# Tuning a minibinder for a DSBA-like thioredoxin domain

The target is a DSBA-like thioredoxin domain-containing protein from Sordariomycetes.

Target sequence: MARITIEVVFDFVCAWCFVGKRQLERALELYRKTYPGGKQDNIVVTWRPYFLNYNLVGNSVDKSELAKTKLSDMDSKTQAALTRRMEQIGRGVGINFNWGGRIGNTRNAHRLVYASREKGQEVEDALVEALFRAYHELEQDISDSGVLRTIAVEAGLDEQQADEMLGLSSLGEEVNAEAEAQKQRVGGVGVPCFFVQRDEKVGGAMDALELMDAIVRAKQQAKDDDPS

Starting minibinder: MPLEELIEALDELMKKIKKKNKQYYYEIQDFSNDVKYFDFDEEELKFLKKLAKRAEGSPEGLEELMKQIKKQSRKFYSFGNPEERKFFKL

Folding the sequences together gives this model.
């Protein structure tokens, strides 16, 4: 029986990060089903903040308006092909991507995830899932405090906890500091980025088979360090 | 129906290896569940079916199939070029 920690550095507006959650789930299922003793292992997954839109301040904006400025040098044929590719990937992992709605900073969404850690992994996972779905499938504005409060309560946070962490400035400072540390740690590989046993970085792809291999290596290293 | 034929070939292979290689069994199952969402043309599907049939007959064929499956899975779930990264982070 081993303890295996997996940290996922991510942002909610990143479509690849949502796919990464699904691929990690597949990797965990594969590991537990196939690796000797894997079902009894204690696997802890922690979701760590990354801000893709650090400089967005104020109210959210229409996603199509932001796309006009950020993708001005990309023709419509290329954009359509990329959309089809992600929709195909999504269908493969149970995500029905929709591309409309509003985009803003994700600091408050990450504050909720940070606070949810003390409620346990089941609540943290449910919150991350619900926020990903709200943004990518339901086209909801996850920079909006009312939207966030509703999602947080549905995921298992109480109303007082949700209200407190959305208003608590010291929690915001902690989340910002963690996001900066994770940005340094991730480097140029980008998000999603997985850290297995703190030090093994898995990035550049979200392949469940590659993640499975990293978990196996972590188990093998744990046996070598404690051969009892 | 090249897609159905590939899935059937993978299913037959899986039955034969389930007790012999549990890891490959579930890796093939995972790929088989995804394959309908990959944008393979008929030539690619026929190629993969041929590899699946060869895998039934030899350990070398099984290793070749698994190599191809992992290659295609990583390609499908890869971040892609800078344009893909830029596009999907909005």

Every structure and binding effect described here comes from computation rather than measurement.

## 1. K70L + F87V

The binder's K70, in helix 4, touches target L209, while F87, in helix 5, nestles among target L71, M74, Q79, L82 and T83. Mutating both is predicted to diminish binding sharply. The binder can no longer be placed reliably, and either mutation could be responsible.

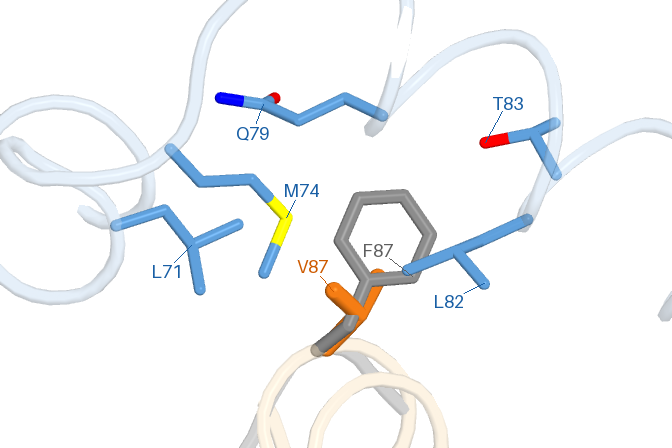
F87V beside target L71, M74, Q79, L82 and T83, with the old side chain gray, the new one orange and the target's residues blue. In every panel, a dashed line is a polar contact in that particular model; a bond that most other predictions lack is treated as absent in the text.

## 2. F87L

Now only binder F87 changes, trading its ring for leucine in that largely hydrophobic patch. Predicted affinity is much lower, and the binding mode is again uncertain. Being greasy seems insufficient here: the site probably needs a broad aromatic ring.

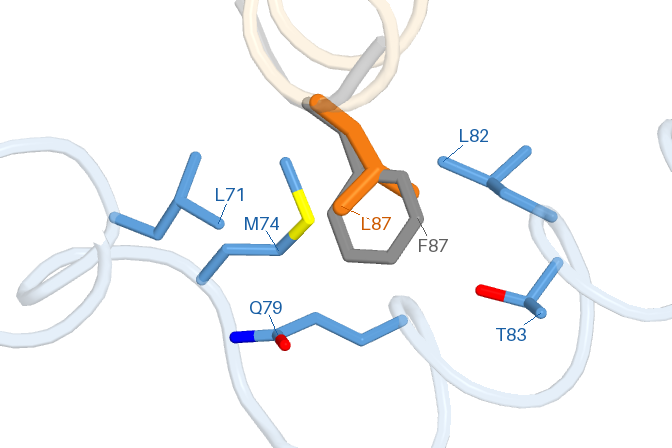
F87L with target L71, M74, Q79, L82 and T83.

## 3. F79P

Binder F79, in the loop before helix 5, contacts target W16, V191, P192 and G204 through M206, with a backbone hydrogen bond to G204. Proline is superior by the score and is carried forward. It keeps only the W16 contact, though binder E84 gains a backbone hydrogen bond to that tryptophan. Proline may stiffen the loop in a useful shape, outweighing the lost packing.

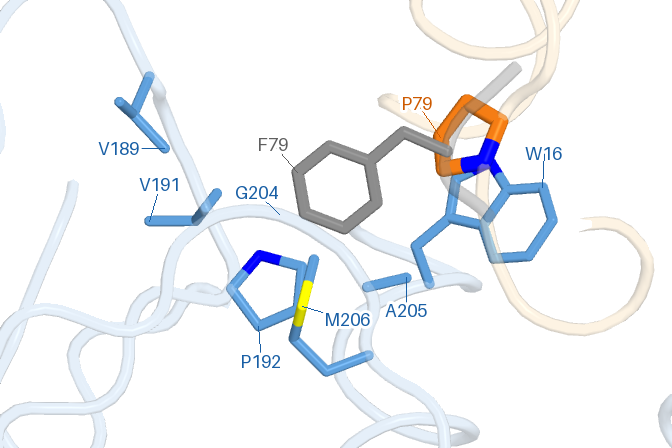
F79P with target W16, V191, P192 and G204 through M206.

## 4. L90K

The binder's terminal L90 rests against target L66, A67, K70 and L71 and hydrogen-bonds to Y135 through its backbone. Lysine is predicted to diminish binding. It retains the hydrogen bond but packs only against L71, suggesting that leucine covers this surface better.

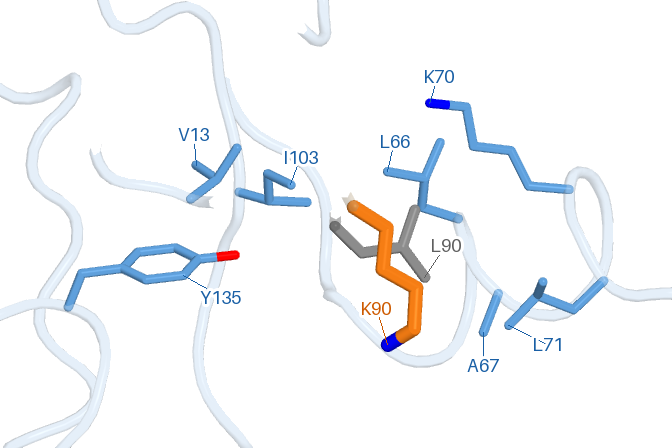
L90K with target L66, A67, K70, L71 and Y135.

## 5. D39K + E84I

Binder loop residue D39 just grazes target Q88. E84, in helix 5, bonds to target W16, touches L82 and forms a salt bridge with R85. This design is far inferior by the score, with no dependable binding mode to inspect. The pairing hides which mutation does the damage.

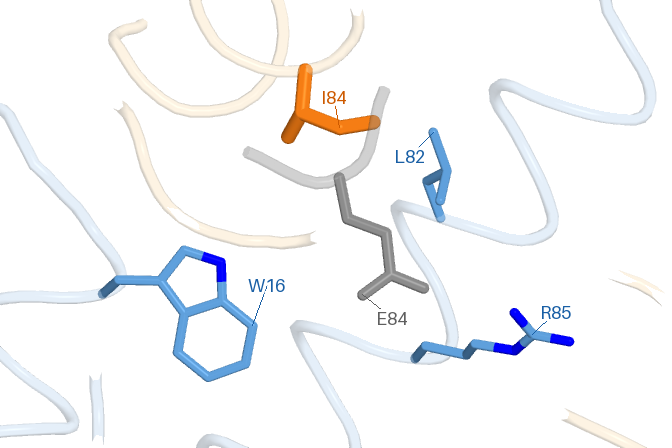
E84I with target W16, L82 and R85.

## 6. F76N + E84D

Binder F76, in helix 4, leans on target Q88 and I89 and makes a backbone hydrogen bond to R85, the salt-bridge partner of binder E84. Predicted affinity is far lower after shrinking both, and the binder's placement is unclear. Lost ring packing or aspartate's shorter reach could be the cause.

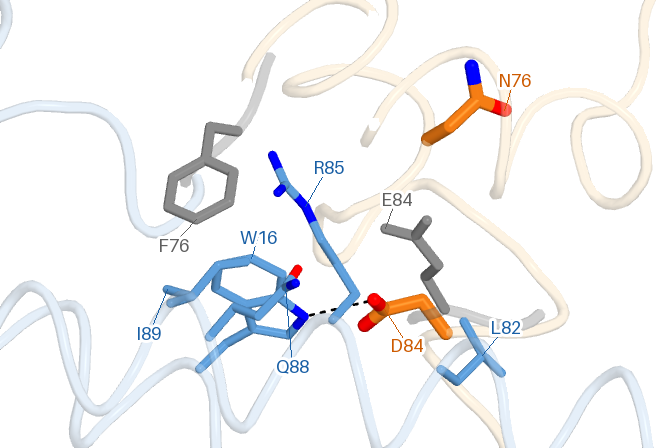
F76N and E84D with target W16, L82, R85, Q88 and I89.

## 7. G80K + K86R

The binder's G80, in the loop, only brushes target R85. K86, in helix 5, touches target L71, hydrogen-bonds to the K70 backbone and pairs with D73. Together the mutations are predicted to boost binding, so both stay. K80 lies along target R85 despite their like charges, and R86 keeps both polar links. Added packing or arginine's broader charged tip may help, but neither mutation is tested alone.

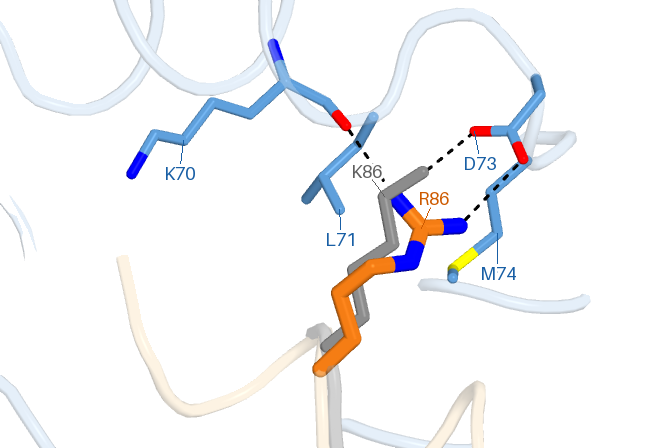
K86R with target K70, L71, D73 and M74.

## 8. F76Y + L90K

Binder F76 touches target Q88 and I89, while L90 contacts target A67, K70 and L71. The design is level by the score with the best design so far and is set aside. Y76 holds on to I89, and K90 touches only L71. The contacts do not explain why lysine's earlier cost is absent.

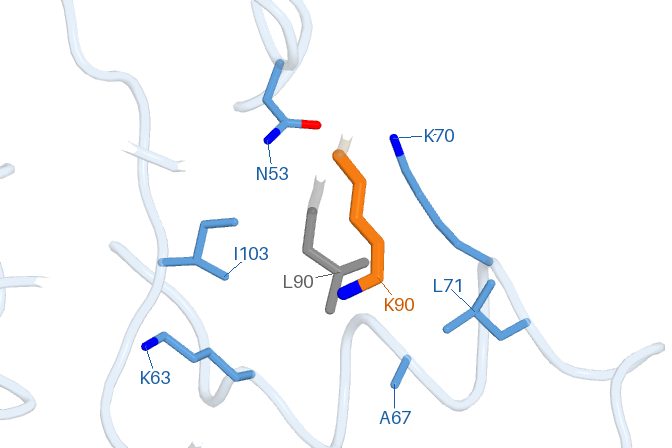
L90K with target N53, A67, K70 and L71.

## 9. P79I + E84L

Binder P79 touches target W16 and A205, and E84 engages target W16, L82 and R85. The two hydrophobic replacements are predicted to diminish binding greatly. No trustworthy complex emerges. Losing proline's rigidity is a possible cause, though the mutations cannot be separated here.

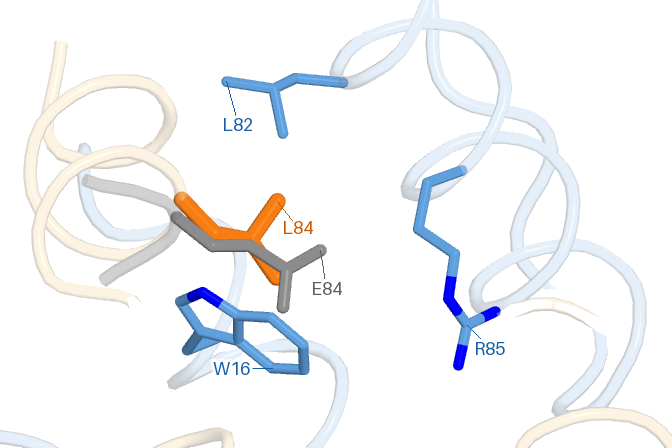
E84L with target W16, L82 and R85.

## 10. E83K

In helix 5, binder E83 sits against target M74. Reversing its charge leaves predicted affinity about the same, so glutamate stays. Lysine touches M74 too, probably because this contact uses the side chain's carbon stem.

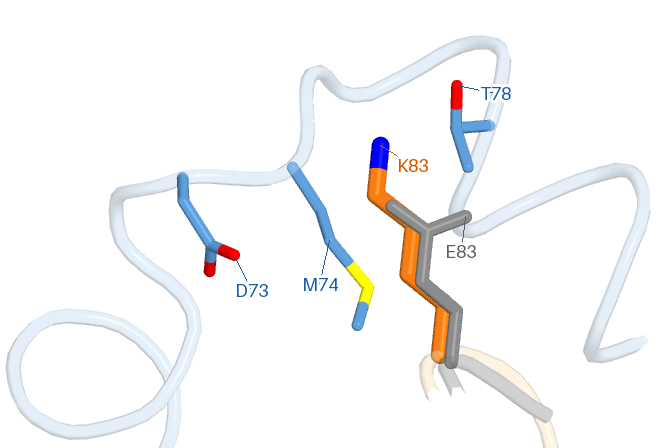
E83K with target D73, M74 and T78.

## 11. F76T

Binder F76, whose ring covers target Q88 and I89, becomes threonine. The result is inferior by the score. The backbone bond to target R85 survives, but both packing contacts vanish, so the ring's bulk likely matters.

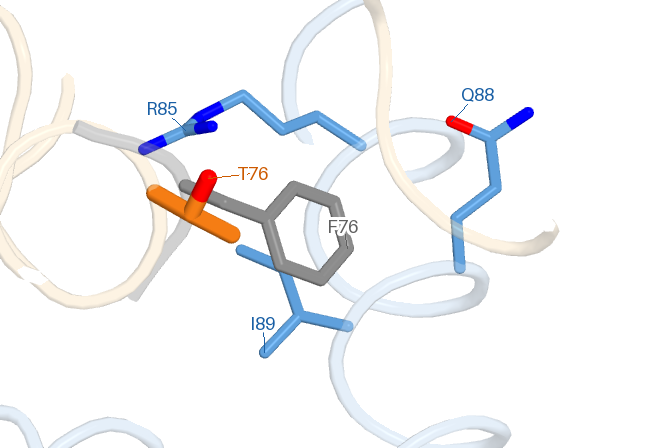
F76T with target R85, Q88 and I89.

## 12. D30L

Binder D30, in helix 2, touches target R26 but has lacked its salt bridge there since design 3. With leucine, predicted affinity is higher, and the mutation is kept. Binder L30 also lies against R26, and binder Y77 regains a hydrogen bond to that arginine. Leucine plausibly suits arginine's carbon stem, and also favors a helix, better than an unpaired aspartate.

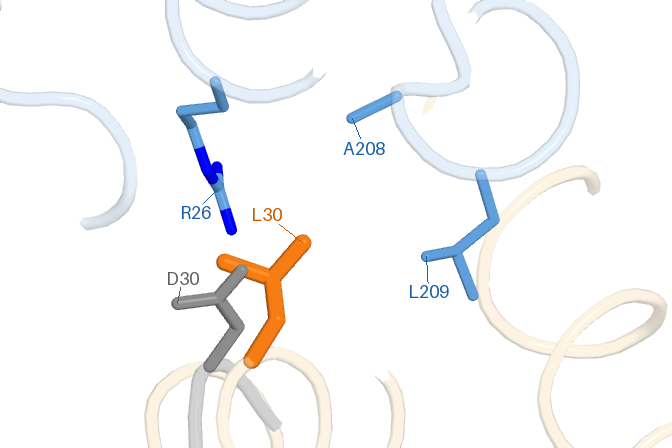
D30L with target R26, A208 and L209.

## 13. L30N + P79L

The binder's L30 contacts target R26, and its P79 contacts target W16. Replacing both gives a much inferior design by the score. N30 has no stable partner, while L79 still reaches W16. Lost packing at 30, a looser loop or both may account for the drop.

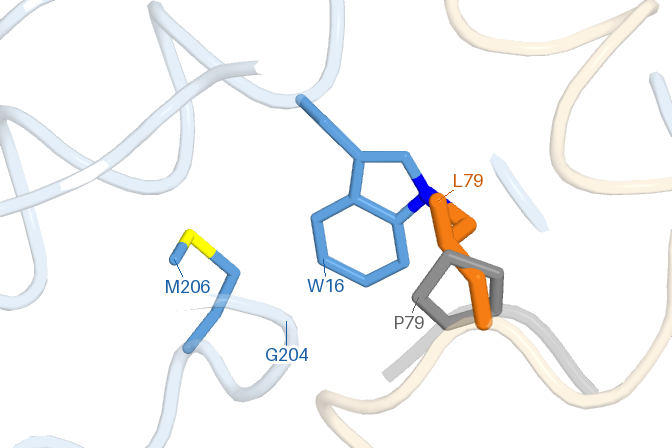
P79L with target W16, G204 and M206.

## 14. E84L + F87Y

Binder E84 forms a salt bridge with target R85, and F87 sits among target L71, M74, Q79 and L82. The pair is predicted to leave binding essentially unchanged and is not adopted. L84 keeps the packing against target W16, L82 and R85, while Y87 preserves the ring's contacts and hydrogen-bonds to Q79. The salt bridge is thus dispensable here, although tyrosine might be compensating.

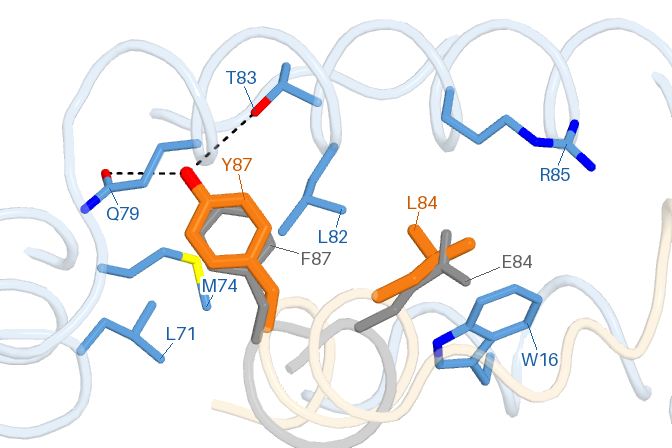
E84L and F87Y with target W16, L71, M74, Q79, L82 and R85.

## 15. E83K

Binder E83, still touching target M74, becomes lysine again, now with binder L30 in place. By the score it is a tie, and E83 remains. The M74 contact persists, reinforcing the impression that charge matters little here.

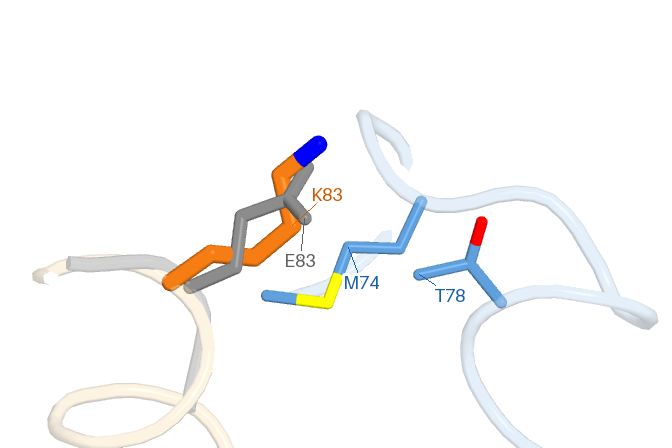
E83K with target M74 and T78.

## 16. K89R

In the binder's tail, K89 touches target C14, L52 and V191 and hydrogen-bonds to the V191 backbone. Predicted affinity hardly moves with arginine, so lysine stays. R89 retains only L52, hinting that the other contacts contribute little.

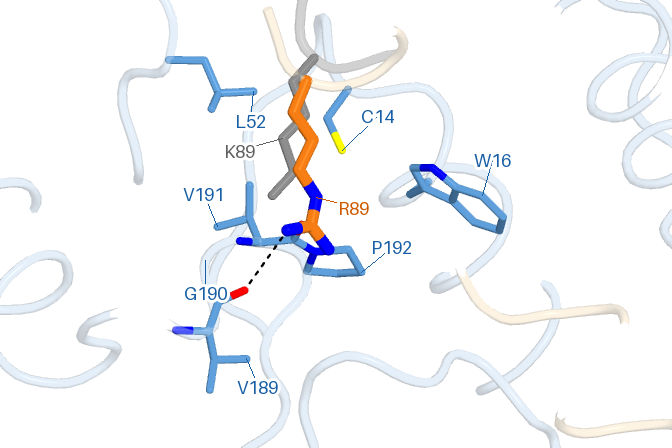
K89R with target C14, L52 and V191.

## 17. Y26E + S73M

Binder Y26, in helix 2, lies against target L30, K33 and T34, while S73, in helix 4, hydrogen-bonds to target D207. This combination is predicted to boost binding and is kept. E26 forms a salt bridge with target K33 and still touches T34, and M73 trades the hydrogen bond for packing against D207 and L209. Both changes look chemically favorable, but their shares of the gain are unknown.

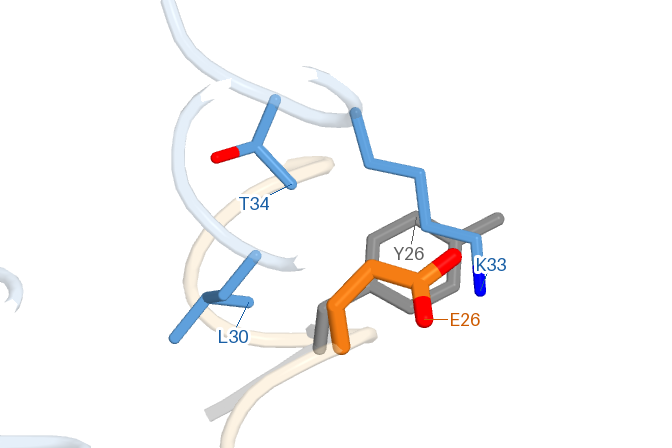
Y26E with target L30, K33 and T34.

## What this target wants

The best design overall carries Y26E + D30L + S73M + F79P + G80K + K86R, and its predicted affinity is far higher than the starting binder's.

Final minibinder: MPLEELIEALDELMKKIKKKNKQYYEEIQLFSNDVKYFDFDEEELKFLKKLAKRAEGSPEGLEELMKQIKKQMRKFYSPKNPEERRFFKL

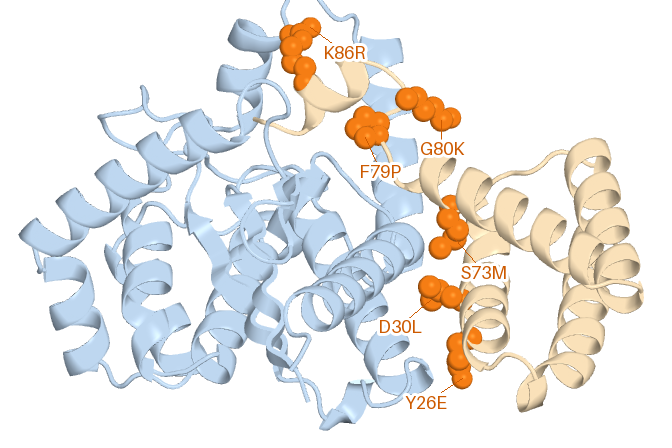
The final complex, with the target pale blue, the binder pale orange and side chains that differ from the start as orange spheres.

The predictions favor aromatic rings at binder 87, against target L71, M74 and L82, and at binder 76, against target I89. Phenylalanine serves at both, and tyrosine is tolerated in the combinations tried. Avoid smaller replacements such as leucine at 87 or threonine at 76.

They also favor proline at binder 79 beside target W16, leucine at 30 against target R26 and, less firmly, leucine over lysine at 90. Binder K80 with R86, and E26 with M73, are supported only as pairs, with R86 and E26 meeting opposite charges on target D73 and K33.

Binder 83 accepts either charge, and 89 takes lysine or arginine. Glutamate is the cautious choice at 84, since most designs that replace it fare much worse in the predictions, though always alongside another mutation.